# Changing a minibinder against a Xanthomonas glycosyltransferase

The target is a glycosyltransferase family 32 protein from Xanthomonas.

Target sequence: NAELMRRAFPEFAQRYEQIRFGVMKADIARCAYMHAHGGFYFDTDYKLLRPLDAQVLSQHCVLPVEEGAPGQEDFKIGNAVFGSEPGHPFWRAFIEHIFTAHAPETLQDHREIPMISGPRGLTRFYNAHGRQFAVILLPPRDAFHPDCTWYGFGHW

Starting binder: GEAIEFMYQDSSNVEDPDGDGPVIEVMIHISKEEFARMVSEDLAIVWDNALAMKRELKALLRRGEASPAAMEATRARYLAEAQRQLAEARRRR

Predicted starting complex, target first:
């Protein structure tokens, strides 16, 4: 959302508007929304089949693990589901990282999106900086894939 | 107020996973307070309306009728319908 970016991240708003790919805009916007509003955010490619339990509801910032665990080569955090209190510093730090470590507005190859603003970019940022932000990782018991039922998620 | 929100982003310059025309991202936001009170029927109502919204937004894009006003009216209509269905379901419980 361009209005949200102009309000919350004015230093990046023009560059955000110039991003060629809507998928990348959506990846960044969901993080900005979590920063501004908190709550729970879902991509409609995943369907929540039943309520999340109280342990998840109480966490200040929750990210879903799709594969592996921290420190493993296959470790991957997804970006289809998030939970957060408003104003959690993880979101601003990740958005700033995207714009300072990359030039998202100049990207010509959509295949690089996962490594910049998508799950692999998020995972790399978490590995390098995430432990300082009091972020909770949800384990991949049911995985955040379209065919999984983790915490009641499933593909529709 | 802000208990549930629907968002969208036109992403048509990437391939649709279903291979069927325009790509649009649709997202659901639910506040912590609202999420804590939801049951499975409530979740089904929210997701069914968000997915119907996605289908209609794609149809607008396909027909060349996806003005900003038309897209916003579609989002607002499906959100209002979801809210109406939630209220009705909760009254029956």
């Amino acid at each position: 959302n361009a209005e949200l970016m102009r309000r919350a991240f004015p230093e990046f708003a023009q560059r955000y508007e110039q991003i060629r790919f809507g998928v990348m805009k959506a990846d960044i916007a969901r993080c900005a929304y979590m920063h501004a509003h908190g709550g729970f955010y879902f991509d409609t490619d995943y369907k929540l089949l039943r309520p999340l339990d109280a342990q998840v509801l109480s966490q200040h910032c929750v990210l879903p693990v799709e594969e592996g665990a921290p420190g493993q080569e296959d470790f991957k955090i997804g970006n289809a589901v998030f939970g957060s209190e408003p104003g959690h510093p993880f979101w601003r730090a990740f958005i700033e990282h995207i714009f300072t470590a990359h030039a998202p507005e100049t990207l010509q190859d959509h295949r690089e999106i996962p490594m910049i603003s998508g799950p692999r970019g998020l995972t790399r940022f978490y590995n390098a900086h995430g432990r300082q932000f009091a972020v909770i990782l949800l384990p991949p018991r049911d995985a955040f894939h379209p065919d999984c039922t983790w915490y009641g998620f499933g593909h529709w | 107020g802000e208990a549930i929100e629907f968002m969208y982003q036109d992403s048509s310059n990437v391939e649709d996973p279903d291979g069927d025309g325009p790509v649009i991202e649709v997202m659901i936001h639910i506040s912590k307070e609202e999420f804590a009170r939801m049951v499975s029927e409530d979740l089904a109502i929210v997701w069914d309306n968000a997915l119907a919204m996605k289908r209609e937004l794609k149809a607008l894009l396909r027909r060349g009728e996806a003005s900003p006003a038309a897209m916003e009216a579609t989002r607002a209509r499906y959100l209002a319908e979801a809210q109406r269905q939630l209220a009705e379901a909760r009254r029956r419980r």

All structures here are computed rather than measured, so read every effect on binding as a prediction.

## Round 1: S11T+V26Q

When S11T+V26Q is introduced, the predicted complex is about as tight as before. In a binder loop, T11 gives up serine's hydrogen bond to the backbone of target V23 and rests against that residue instead. On the binder's second strand, Q26 keeps the backbone pairing with target T44 and adds a side-chain hydrogen bond, with no evident net benefit. The starting sequence remains the working design.

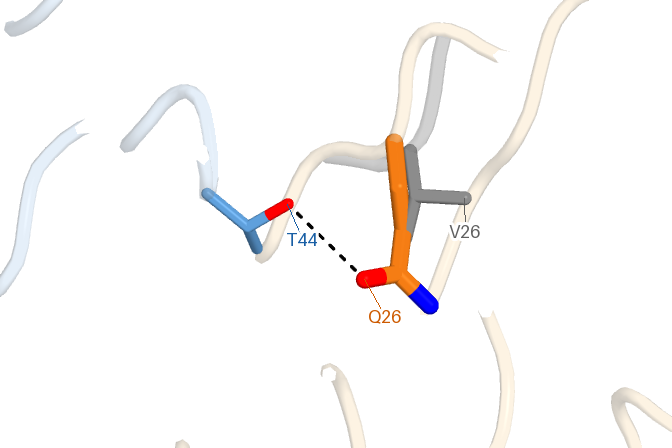
V26Q beside target T44, with the old side chain in gray, the new one in orange and the target in blue. Throughout, dashed lines are the polar contacts of just the one model drawn; some don't hold up in repeat predictions, and the text doesn't count them.

## Round 2: S40I

If S40I were made, predicted binding would hardly move. On the binder's second helix, S40 hydrogen-bonds to the backbone of target L49, whereas isoleucine lies against target R50 and P51. Nonpolar contact may compensate for the lost bond. The working design keeps serine.

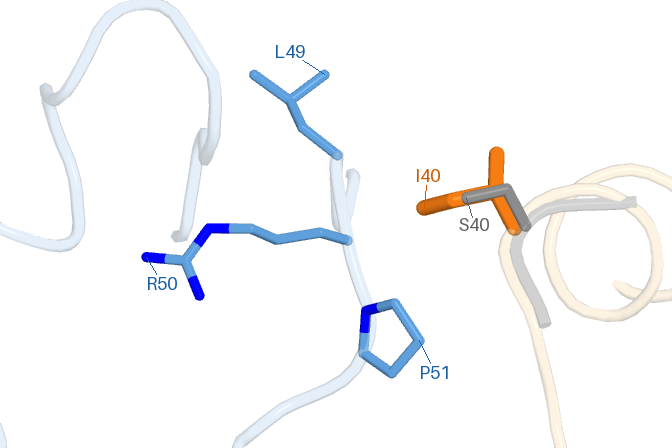
S40I with target L49, R50 and P51.

## Round 3: E2P+V23R

Engineered into the working design, E2P+V23R tightens modelled binding. Neither original loop residue has a steady partner on the target. Afterward, binder P2 grazes target Y33 and binder R23 leans on target V23, while binder S11 loses its hydrogen bond. Arginine's long hydrocarbon stem can suit a valine neighbor, but neither change is tested alone, so neither can take the credit. Both are carried forward.

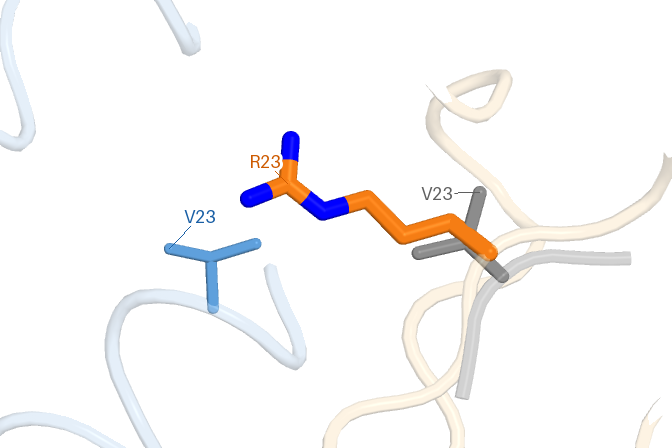
The binder's V23R beside the target's V23.

## Round 4: H29N

Were the binder to take on H29N, the expected result would be much the same affinity. This second-strand position keeps its contact with target Y33 but loses histidine's hydrogen bond to the backbone of target G38. Binder V26 also loses its backbone bonds to target T44. These bonds may be dispensable, or offset by new contacts such as binder I28 against target F42. The change is set aside.

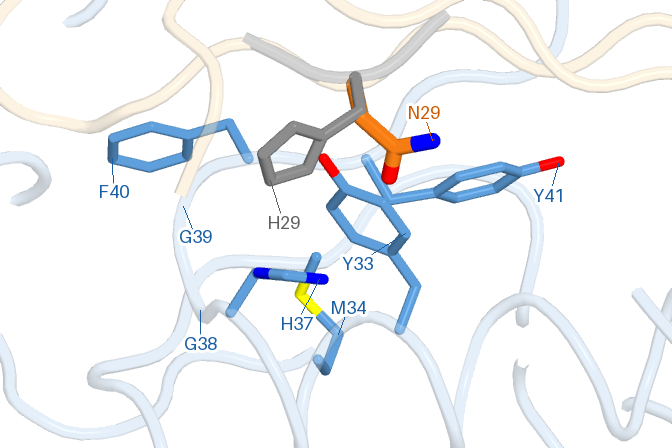
H29N among target residues including Y33, G38 and Y41.

## Round 5: E25V

When E25V is introduced, the modelled complex is about equally tight. Valine meets target V23 and A26 from the binder's second strand, just as glutamate does, suggesting that this contact needs no charge. The working design retains E25.

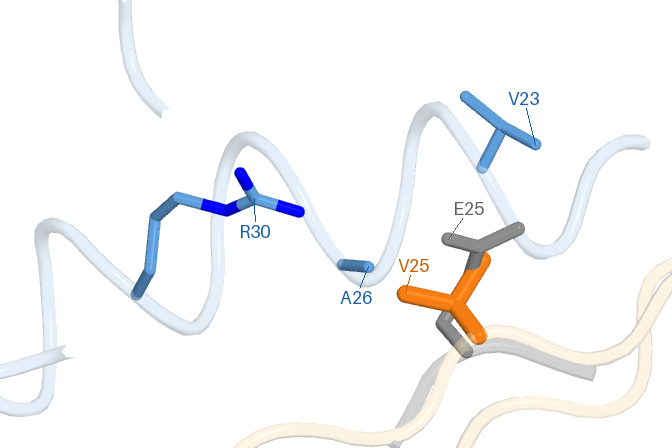
E25V with target V23, A26 and R30.

## Round 6: E5R+W47K

If E5R+W47K were made, binding would be expected to suffer. On the binder's first strand, R5 reaches target Y33 and H37, where glutamate only brushes Y33. On the second helix, binder W47 lies against target F42, K47 and L48. Its lysine replacement keeps the hydrogen bond to the backbone of target Y46 but shifts to T44 and D45.

Losing the broad aromatic surface is a plausible cost, although this pair cannot separate the two changes. Neither is kept.

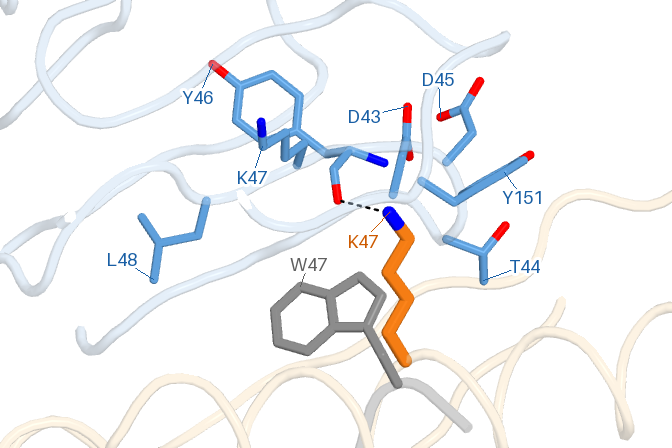
The binder's W47K with target residues including T44, D45, Y46, K47 and L48.

## Round 7: V26Y

Built into the working design, V26Y loosens predicted binding. Tyrosine preserves valine's backbone bonds and packing with target T44, so the local contacts do not explain the loss. Farther away, binder S40 loses its bond to target L49, but round 2 tolerates that. Valine stays.

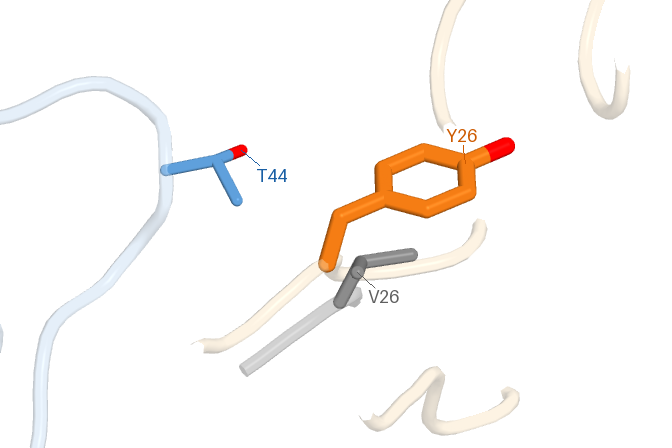
V26Y beside target T44.

## Round 8: V26Y+S31Q

Were the binder to take on V26Y+S31Q, the result would be a predicted loss of binding. Binder Y26 again holds on to target T44, and loop position 31 only skims target G39 as either serine or glutamine. Since V26Y is unfavorable alone, it is the likelier cause, and S31Q does not rescue it. The pair is dropped.

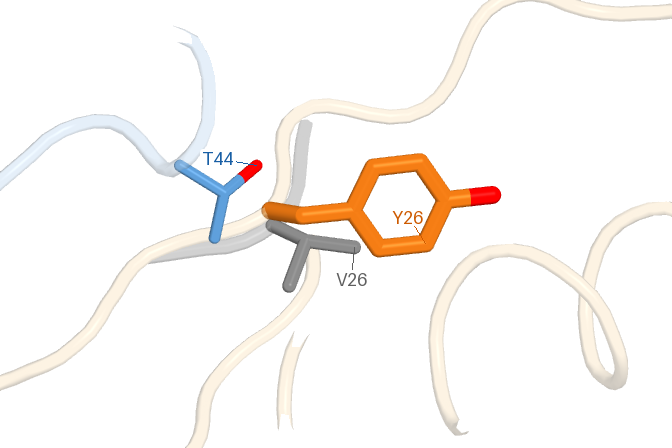
V26Y, from V26Y+S31Q, beside target T44.

## Round 9: K32L

When K32L is introduced, the computed complex is weaker. From the binder's first helix, K32 lies along target F40, forms a salt bridge with E85 and hydrogen-bonds to the backbones of L57 and Q59. Leucine touches target G39, F40 and L57 but has no charged tip to make those polar interactions, which probably accounts for the loss. Lysine is retained.

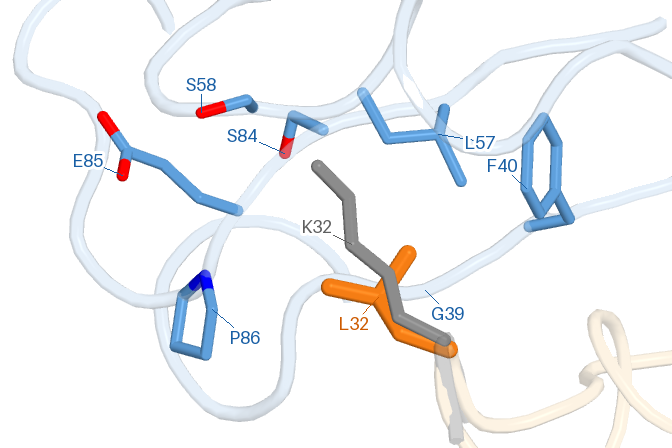
K32L with target residues including G39, F40, L57 and E85.

## Round 10: N13Y+E25L

If N13Y+E25L were made, modelled binding would be largely untouched. Binder loop position 13 trades a hydrogen bond to the backbone of target R20 for contact with F21, V23 and H110. Binder L25 still meets target V23 but leaves A26. Meanwhile, binder V14 and R23 lose touch with target F21 and V23, respectively, so tyrosine may simply take over surface already covered. Neither change is adopted.

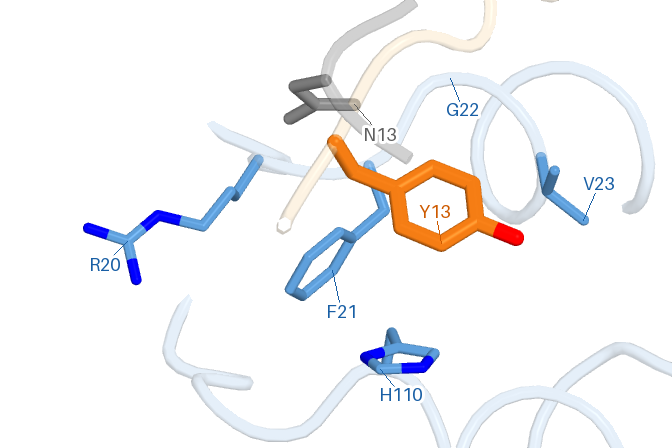
N13Y with target R20, F21, G22, V23 and H110.

## Round 11: K54G

Placed in the working design, K54G weakens predicted binding. Binder K54 forms a salt bridge with target D45, while glycine makes no lasting contact. The missing charge pair is a likely cause, and glycine's flexibility may also unsettle the binder's second helix. K54 stays.

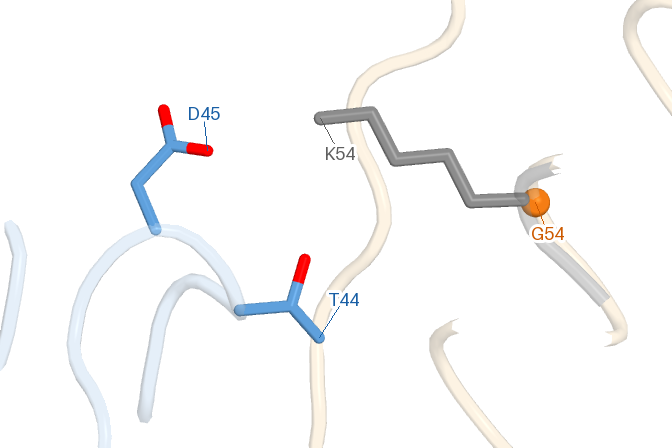
K54G with target T44 and D45.

## Round 12: V26D

Were the binder to adopt V26D, computed affinity would fall. Aspartate hydrogen-bonds to target T44 through its side chain, but valine's backbone pairing disappears. That pairing also vanishes without penalty in round 4, so it is unlikely to be the whole explanation. Aspartate's poor fit to strands, or its charge near target D43 and D45, may contribute. The change is discarded.

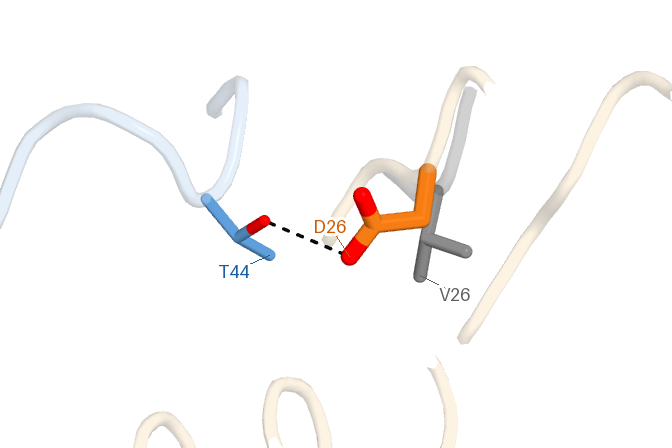
V26D beside target T44.

## Round 13: W47Y

When W47Y is introduced, the complex is predicted to be weaker. Tyrosine touches target Y46 and K47 but lacks tryptophan's contacts with F42 and L48 and its hydrogen bond to the Y46 backbone. Together with round 6, this suggests that the site needs the reach of the larger ring system. The working design keeps tryptophan.

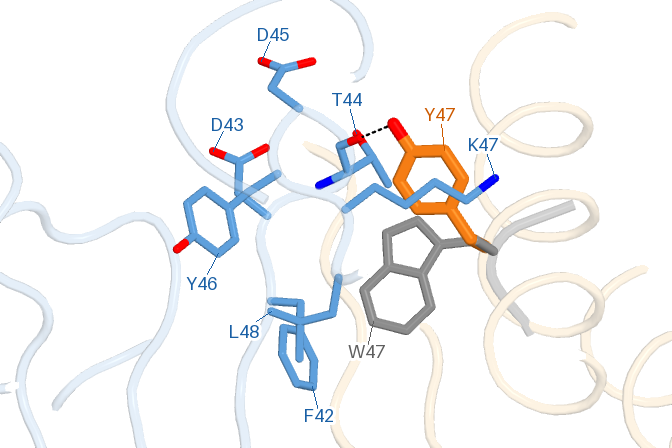
The binder's W47Y with target residues including F42, Y46, K47 and L48.

## Round 14: H29F

If H29F were made, binding would be expected to improve. Histidine touches target Y33 and bonds to the G38 backbone. Phenylalanine gives up that bond and settles among target R30, Y33, M34 and Y41, while binder M7 leaves Y41 and binder V26 loses its backbone pairing.

The target's aromatic rings, methionine and arginine stem offer largely nonpolar surroundings. Asparagine in round 4 also loses the G38 bond but gains no such packing, so filling this space probably explains the improvement. H29F joins the working design.

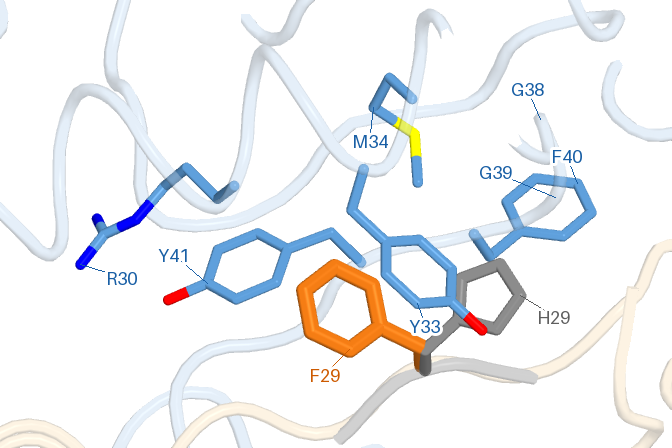
H29F among target residues including R30, Y33, M34 and Y41.

## Round 15: N13M

Engineered into the working design, N13M roughly preserves modelled binding. Methionine exchanges the hydrogen bond to target R20 for contact with F21 and H110, the same residues that binder V14 now releases. As with tyrosine, the contacts seem to be redistributed with little net gain. N13 remains.

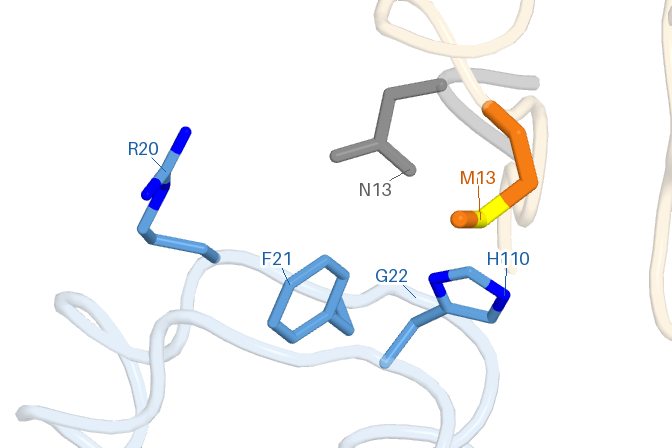
N13M with target R20, F21, G22 and H110.

## Round 16: E25Q

Were the binder to take on E25Q, predicted binding would be essentially unchanged. Glutamine keeps the contacts with target V23 and A26 and removes a negative charge near target D43. That repulsion apparently costs little, in line with the valine and leucine variants. The change is not carried forward.

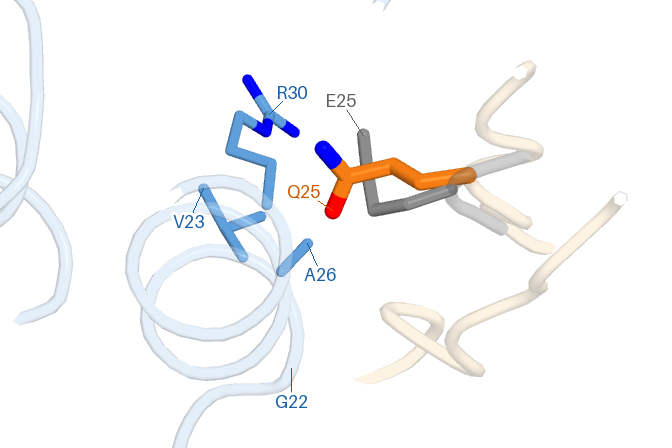
E25Q with target G22, V23, A26 and R30.

## The final design: E2P+V23R+H29F

The best design overall carries E2P+V23R+H29F. It is predicted to bind far better than the start, and its interface is modelled with confidence.

Final binder: GPAIEFMYQDSSNVEDPDGDGPRIEVMIFISKEEFARMVSEDLAIVWDNALAMKRELKALLRRGEASPAAMEATRARYLAEAQRQLAEARRRR

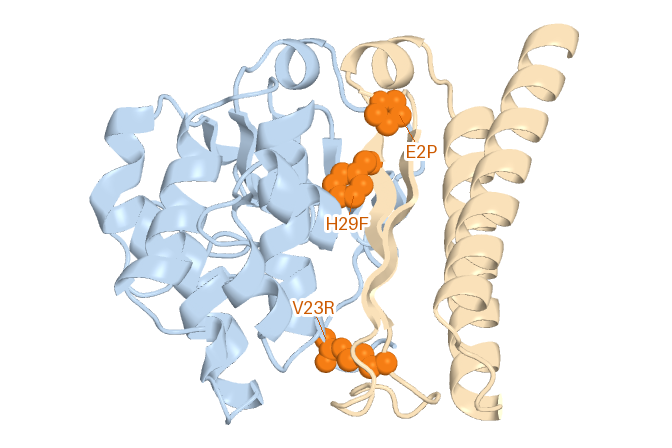
The whole final complex, with the target in pale blue, the binder in pale orange and the side chains that differ from the start as orange spheres.

## What this target wants from a binder

The predictions favor a binder strand laid against the target's strand, with binder I28 and I30 pairing backbones with target F42 and F40. Binder F35 and L43 cover the nonpolar patch around target L48, although none of these four binder positions is varied here.

Among the tested binder positions, the models favor phenylalanine at 29 for the pocket by target Y33 and Y41, tryptophan at 47 to reach target F42 and L48, and lysines at 32 and 54 opposite target E85 and D45. Binder P2 and R23 are favored as a pair. Binder positions 13, 25 and 40 tolerate the alternatives tried without gaining from them.

The predictions argue against tyrosine or aspartate in place of binder V26, a smaller side chain at 47, and removing either salt-bridging lysine. They also give little reward for new contacts that merely displace a neighbor's.